# Shaping a minibinder for a Petrotogaceae cofactor biosynthesis protein

The target is a dinitrogenase iron-molybdenum cofactor biosynthesis domain-containing protein from Petrotogaceae, possibly a single domain of it. Its site is mostly helical, with small and nonpolar residues among polar and charged ones.

Target sequence: MKIGLSAKSSSANAMVDDRFARGAVYVIYDTETKQYEFITPEELGAHGAGPKAIQLFAEKGVKVIVAPALGQNAYGAAQVAQIETYTQKNGTVEENINAYLNGTLEKITTPKG

Starting binder, 80 residues: SSPRERRILRKLRMYVKVVDFRDAALKNGGAFEEYERLLRAEGASEKRIALFKKEGRGYLDEEKFREFKEKFKQLLLSEN

Folding the sequences together gives this model.
Amino acid sequence: MKIGLSAKSSSANAMVDDRFARGAVYVIYDTETKQYEFITPEELGAHGAGPKAIQLFAEKGVKVIVAPALGQNAYGAAQVAQIETYTQKNGTVEENINAYLNGTLEKITTPKG
Amino acid sequence: SSPRERRILRKLRMYVKVVDFRDAALKNGGAFEEYERLLRAEGASEKRIALFKKEGRGYLDEEKFREFKEKFKQLLLSEN
């Protein structure tokens, strides 16, 4: 299965970004192949960045997103996409993936805003 | 991807268009007709189109538009 996050650079050792859709790099980790994919998001318009980020992750087959927070539109998009969403912790991409796999991240149930 | 995954992706594209619709409508008087066409092109059911036509007109009122988005989302989740 695939896990999506946002990071400050293209590395498993990069810190997670404090922004979801407007983060520097999107990260996709495949738990079956143990491979990382890094995507530099395209220039986003003034609005609608959250749902578009969810759409990109969904198109890549992501089933889990680890994020700092989700706005109402992004959370709604994740629900439509049947993507489970979890609150990230301060730390690296790899640390957050391990925290998810160990069951120590909290599920997002209430969007911000 | 599976037929189920493709249906989920079509629904997601519809939802993203609905979310985007308010900003488009505030800038462009033709957005209502354009977004109806885009929703039909994604395969939106007549129920989804009817809801958009009936309640999408609340886009100037943020609370009414939020309620419409929620109704549209619930319809996507309950239909195939």
């Amino acid at each position: 299965m695939k896990i999506g996050l946002s990071a400050k650079s293209s590395s498993a050792n990069a810190m997670v970004d404090d922004r979801f859709a407007r983060g520097a790099v999107y990260v996709i980790y495949d738990t079956e192949t143990k491979q990382y994919e890094f995507i530099t998001p395209e220039e986003l318009g003034a609005h609608g960045a959250g749902p578009k980020a969810i759409q990109l992750f969904a198109e890549k087959g992501v089933k889990v997103i680890v994020a700092p927070a989700l706005g109402q539109n992004a959370y709604g998009a994740a629900q439509v996409a049947q993507i489970e969403t979890y609150t990230q912790k301060n730390g690296t991409v790899e640390e957050n993936i391990n925290a998810y796999l160990n069951g120590t991240l909290e599920k997002i149930t209430t969007p911000k805003g | 991807s599976s037929p189920r995954e493709r249906r989920i992706l079509r629904k997601l594209r519809m939802y993203v268009k609905v979310v985007d619709f308010r900003d488009a409508a505030l800038k462009n008087g033709g957005a209502f007709e354009e977004y109806e066409r885009l929703l039909r092109a994604e395969g939106a059911s007549e129920k989804r189109i009817a809801l958009f036509k009936k309640e999408g007109r609340g886009y100037l009122d943020e609370e009414k538009f939020r309620e419409f988005k929620e109704k549209f989302k619930q319809l996507l989740l309950s239909e195939n």

The binder's first helix runs past target His47, Pro51, Ala58, Ala77, Ala81 and Gln82, while its fourth meets Asn73, Gly76, Gln79 and Val80. None of these binders has been made or assayed, so every structure and outcome is computed. Each variant is built on, and compared with, the running best.

## R4Q and K69F

What happens when binder Arg4 becomes glutamine and Lys69 phenylalanine? The calculation strongly disfavors the pair. Their hydrogen bonds, to target Gln82 and Asn73 respectively, give way to glancing contact, and binder Glu5 loses its salt bridge to target Lys63. Phenylalanine cannot donate such a bond, though either replacement could be responsible.

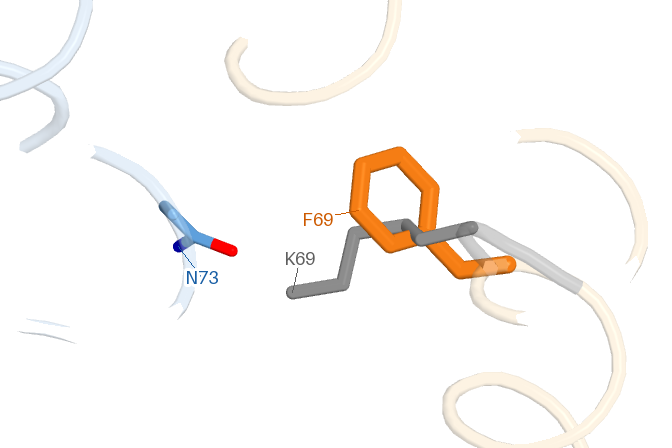
K69F beside target Asn73, with the old side chain gray, the new one orange and the target blue. Throughout, dashed lines are the polar contacts of just the one model drawn; the text goes by what most predictions agree on, which may be fewer bonds.

## V19I and L76S

How do isoleucine at binder position 19 and serine at 76 fare? They give a much poorer predicted binder. Ile19 keeps target Asn73 and adds Pro51, while Ser76 stays against target Val80 and makes a backbone hydrogen bond with Gln82. Trading leucine's greasy surface for a hydroxyl may outweigh these gains.

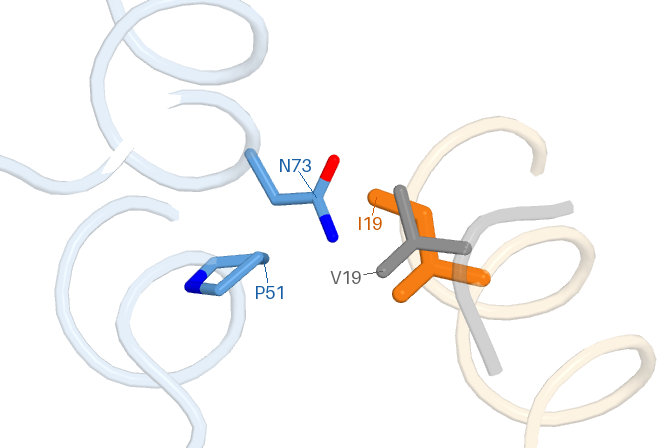
V19I with target Pro51 and Asn73.

## V19M and D23E

What about longer side chains at binder positions 19 and 23? These are predicted to be deleterious. Met19 reaches target Pro51 as well as Asn73, and Glu23 stays on His47, but binder Leu76 leaves target Val80. Both new side chains are more flexible and may cost more to hold still.

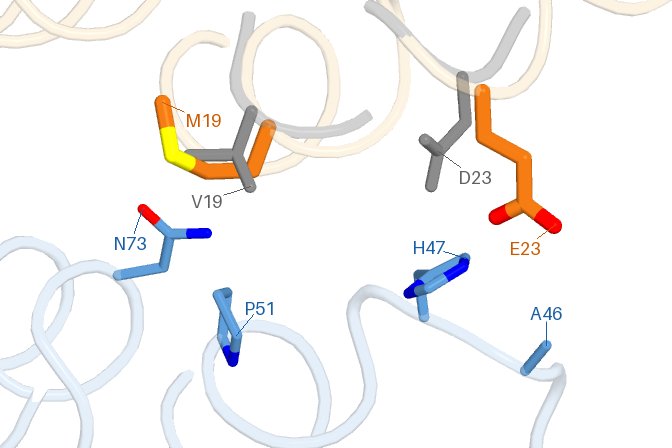
V19M and D23E with target His47, Pro51 and Asn73.

## Y15L

Can leucine stand in for binder Tyr15? It is strongly disfavored by the calculation. Tyrosine covers target Gly76, Ala77 and Val80, whereas leucine keeps only Ala77. Glycine leaves the helix surface exposed, and a flat ring probably covers it better.

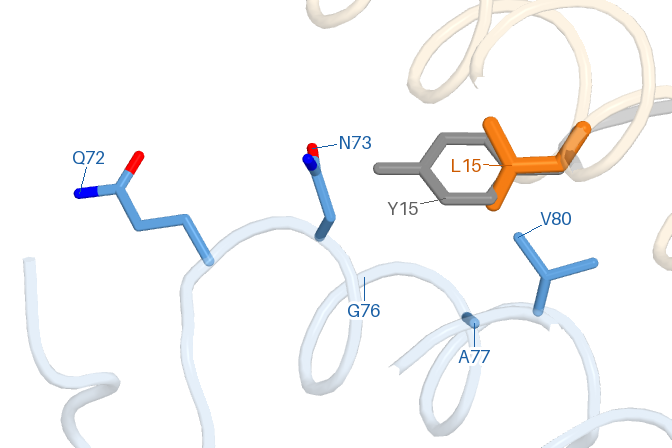
Y15L with target Gly76, Ala77 and Val80.

## K69H and K73R

What if binder Lys69 becomes histidine and Lys73 arginine? The result is a far poorer predicted binder. Yet His69 still hydrogen-bonds to target Asn73, and Arg73 retains lysine's contacts with target Gly76, Gln79 and Val80. The contacts leave this drop unexplained.

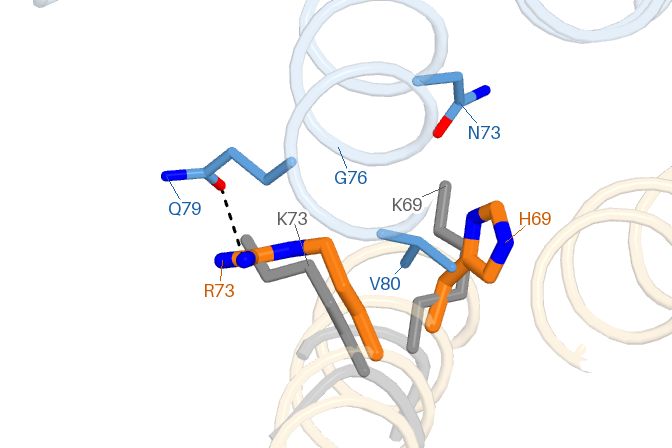
K69H and K73R with target Asn73, Gly76, Gln79 and Val80.

## R66Q and L77R

How does the fourth helix take glutamine at 66 and arginine at 77? The pair is predicted to be highly deleterious. Binder Arg66 only grazes target Gln72, and Leu77 grazes Gln79 and Val80; their replacements make no lasting contact. Binder Lys69 also loses its bond to target Asn73, suggesting that the helix sits differently.

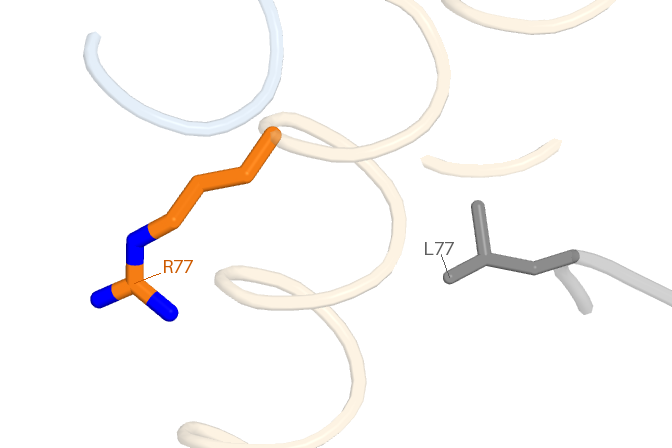
L77R, with the old binder overlaid on the new pose and no target residue close enough to draw.

## R13Q and Y15L

What does leucine at binder position 15 do alongside glutamine at 13? The calculation heavily disfavors this variant. Gln13, like arginine, just brushes target Gln55. Leu15 touches target Ala77 and Val80 but again misses Gly76, consistent with its result alone.

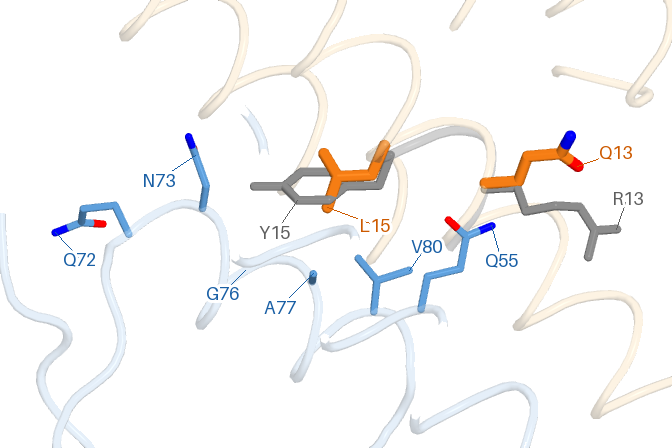
R13Q and Y15L with target Gln55, Gly76, Ala77 and Val80.

## V16P and D23G

What follows from proline at binder position 16 and glycine at 23? Predicted binding is much poorer, and the model cannot place the binder reliably. The original valine and aspartate rest on target Pro51 and His47, respectively. Proline and glycine both destabilize helices, so the first helix itself may suffer.

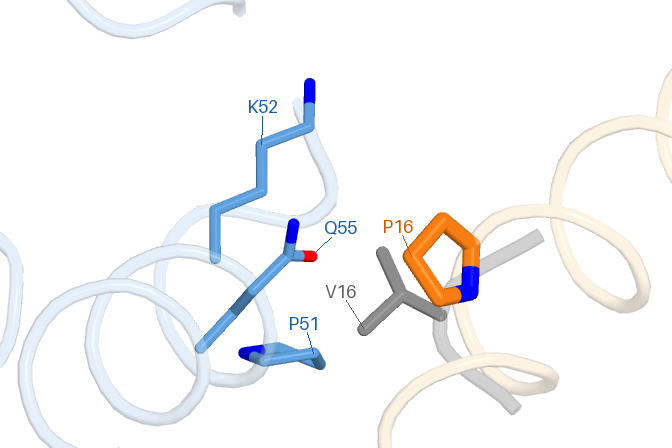
V16P, overlaid on the earlier pose, with target Pro51, Lys52 and Gln55.

## L9I

Does it matter if binder Leu9 becomes its isomer, isoleucine? It gives a better predicted binder and becomes the running best. Both side chains lie against target Ala58 and Glu59, but now binder Arg13 forms a salt bridge with Glu59, and binder Asp23 hydrogen-bonds to target His47. The different branching may seat the helix more favorably.

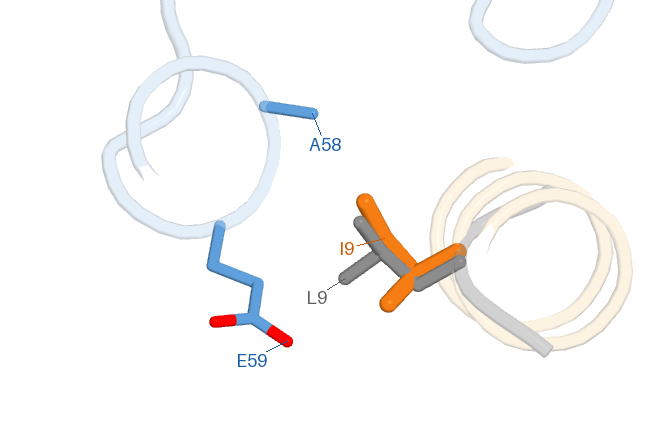
L9I with target Ala58 and Glu59.

## K11A and K73A

What if binder Lys11 and Lys73 are trimmed to alanine? This is predicted to be strongly deleterious. Position 11 skims target Val80 either way, but Ala73 gives up lysine's packing on target Gly76 and hydrogen bond to Gln79. That loss is the likelier cause, though it is not isolated.

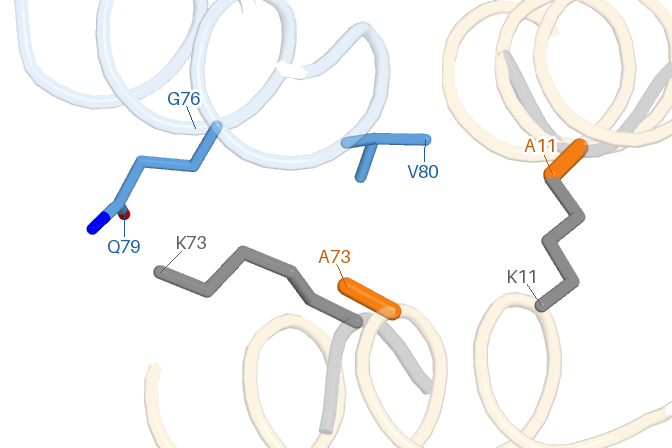
K11A and K73A with target Gly76, Gln79 and Val80.

## Y15E and D23E

How does glutamate fare at binder positions 15 and 23? The variant is sharply disfavored by the calculation, and its placement is uncertain. It replaces the ring covering target Gly76, Ala77 and Val80, and the aspartate bonded to His47. A charge probably suits that nonpolar patch badly.

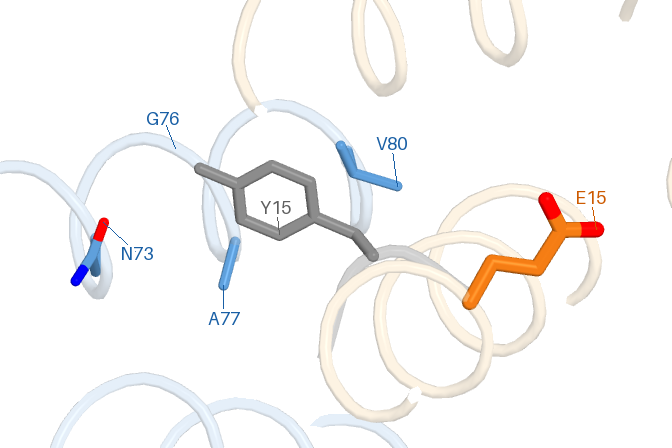
Y15E, overlaid on the earlier pose, with target Gly76, Ala77 and Val80.

## L12E and K73Q

What comes of changing binder Leu12 to glutamate and Lys73 to glutamine? A much poorer predicted binder emerges, without a dependable pose. Leu12 nestles among target Ile54, Gln55, Ala77 and Ala81, where burying a charge would likely be costly. Losing lysine's reach to target Gln79 may contribute.

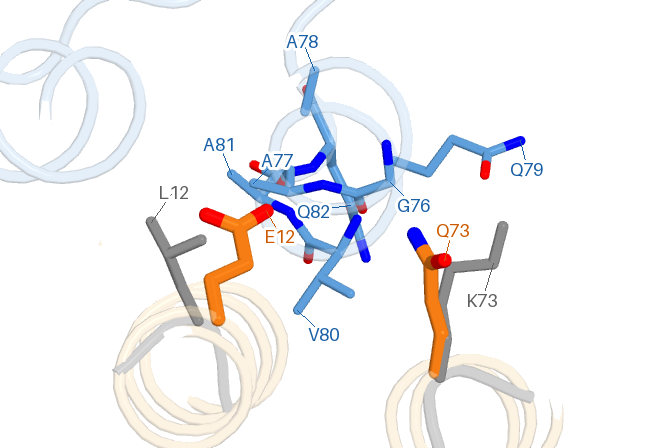
L12E and K73Q, overlaid on the earlier pose, with target Ala77, Gln79 and Ala81.

## I9A

How does alanine compare with binder Ile9? It is predicted to be deleterious. Steady contact with target Ala58 and Glu59 disappears, along with the salt bridges from binder Glu5 to target Lys63 and from binder Arg13 to Glu59. A methyl group seems too small to support this stretch.

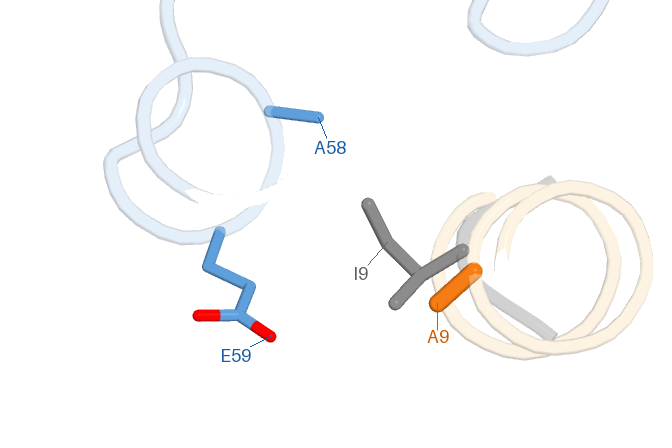
I9A with target Ala58 and Glu59.

## L12V and R48Q

What about valine at binder position 12 with glutamine at 48? The calculation favors the pair, which is carried forward as the running best. Val12 keeps target Gln55 and Ala81, leaves Ile54 and Ala77, and gains Val80. Binder Arg13 settles against Gln55, although Asp23 loses its hydrogen bond to target His47. Position 48 stays off the interface, so valine's fit is the likelier explanation, but neither replacement is tried alone.

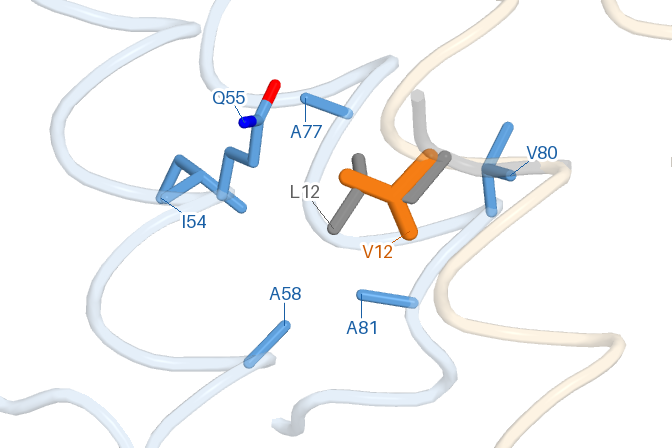
L12V with target Ile54, Gln55, Ala77, Val80 and Ala81.

## I9F and K11P

What happens with phenylalanine at binder position 9 and proline at 11? The variant is a poorer predicted binder. Phe9 still touches target Glu59, and position 11 still skims Val80, but binder Arg13 loses target Gln55 and Glu59. Binder Arg4 loses its bond to target Gln82 and approaches the like-charged Lys63. Either the ring's bulk or a proline kink could shift the helix.

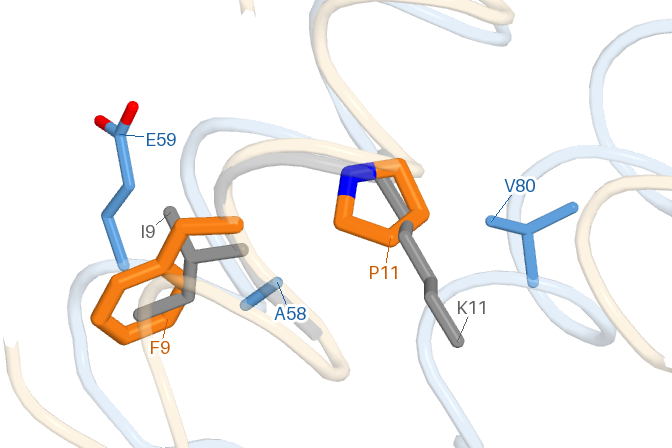
I9F and K11P with target Ala58, Glu59 and Val80.

## Y15H

Can histidine stand in for binder Tyr15? It is predicted to be about neutral, and tyrosine stays. His15 covers the same target Gly76, Ala77 and Val80 and adds hydrogen bonding to the backbone at Asn73 and Ala77. Set beside leucine's result, this suggests that a flat ring is what matters.

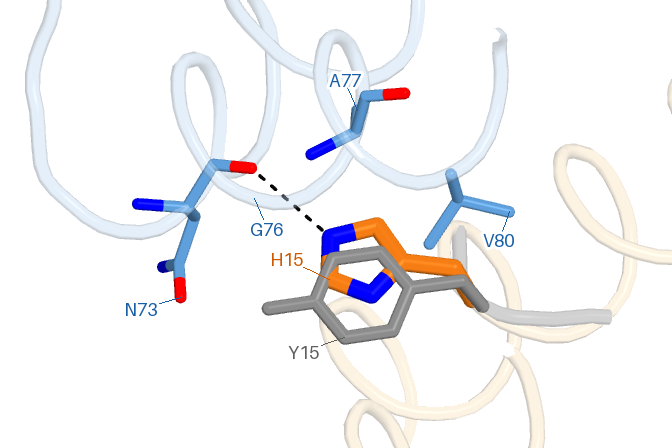
Y15H with target Asn73, Gly76, Ala77 and Val80.

## The resulting design

The overall best carries L9I, L12V and R48Q. It is a far better predicted binder than the start, with a confidently modelled interface.

Final sequence: SSPRERRIIRKVRMYVKVVDFRDAALKNGGAFEEYERLLRAEGASEKQIALFKKEGRGYLDEEKFREFKEKFKQLLLSEN

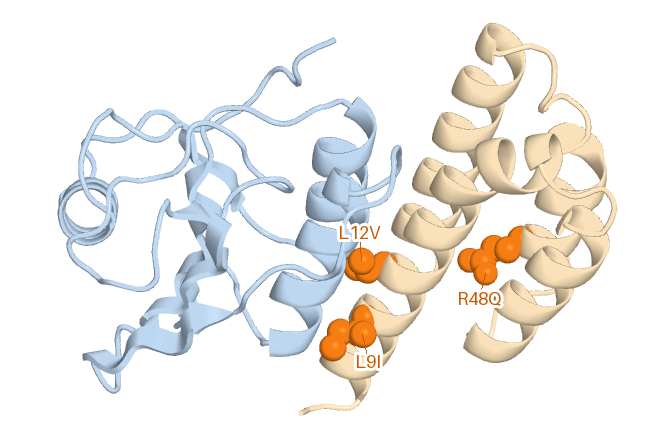
The final complex, with the target pale blue, the binder pale orange and the changed side chains as orange spheres.

## What this target wants

The predictions favor a nonpolar face on the binder's first helix: isoleucine at 9 against target Glu59, valine at 12 among Gln55, Val80 and Ala81, and tyrosine or histidine at 15 over Gly76, Ala77 and Val80. Binder Ile8, Val16, Val19 and Asp23 extend the contact from target Gln82 to His47.

Around that face, the favored design pairs binder Arg4 with target Gln82, Glu5 with Lys63, and Arg13 with Glu59. Its fourth helix offers Lys69 to target Asn73, Lys73 to Gln79, and Leu76 to Val80. Evidence for these comes from combined replacements or modelled contacts alone.

The calculation argues against alanine at 9 and leucine at 15. Less directly, it disfavors negative charge at 12 or 15, helix breakers in the first helix, and replacing Lys69 or Lys73. Added contacts alone do not ensure better predicted binding.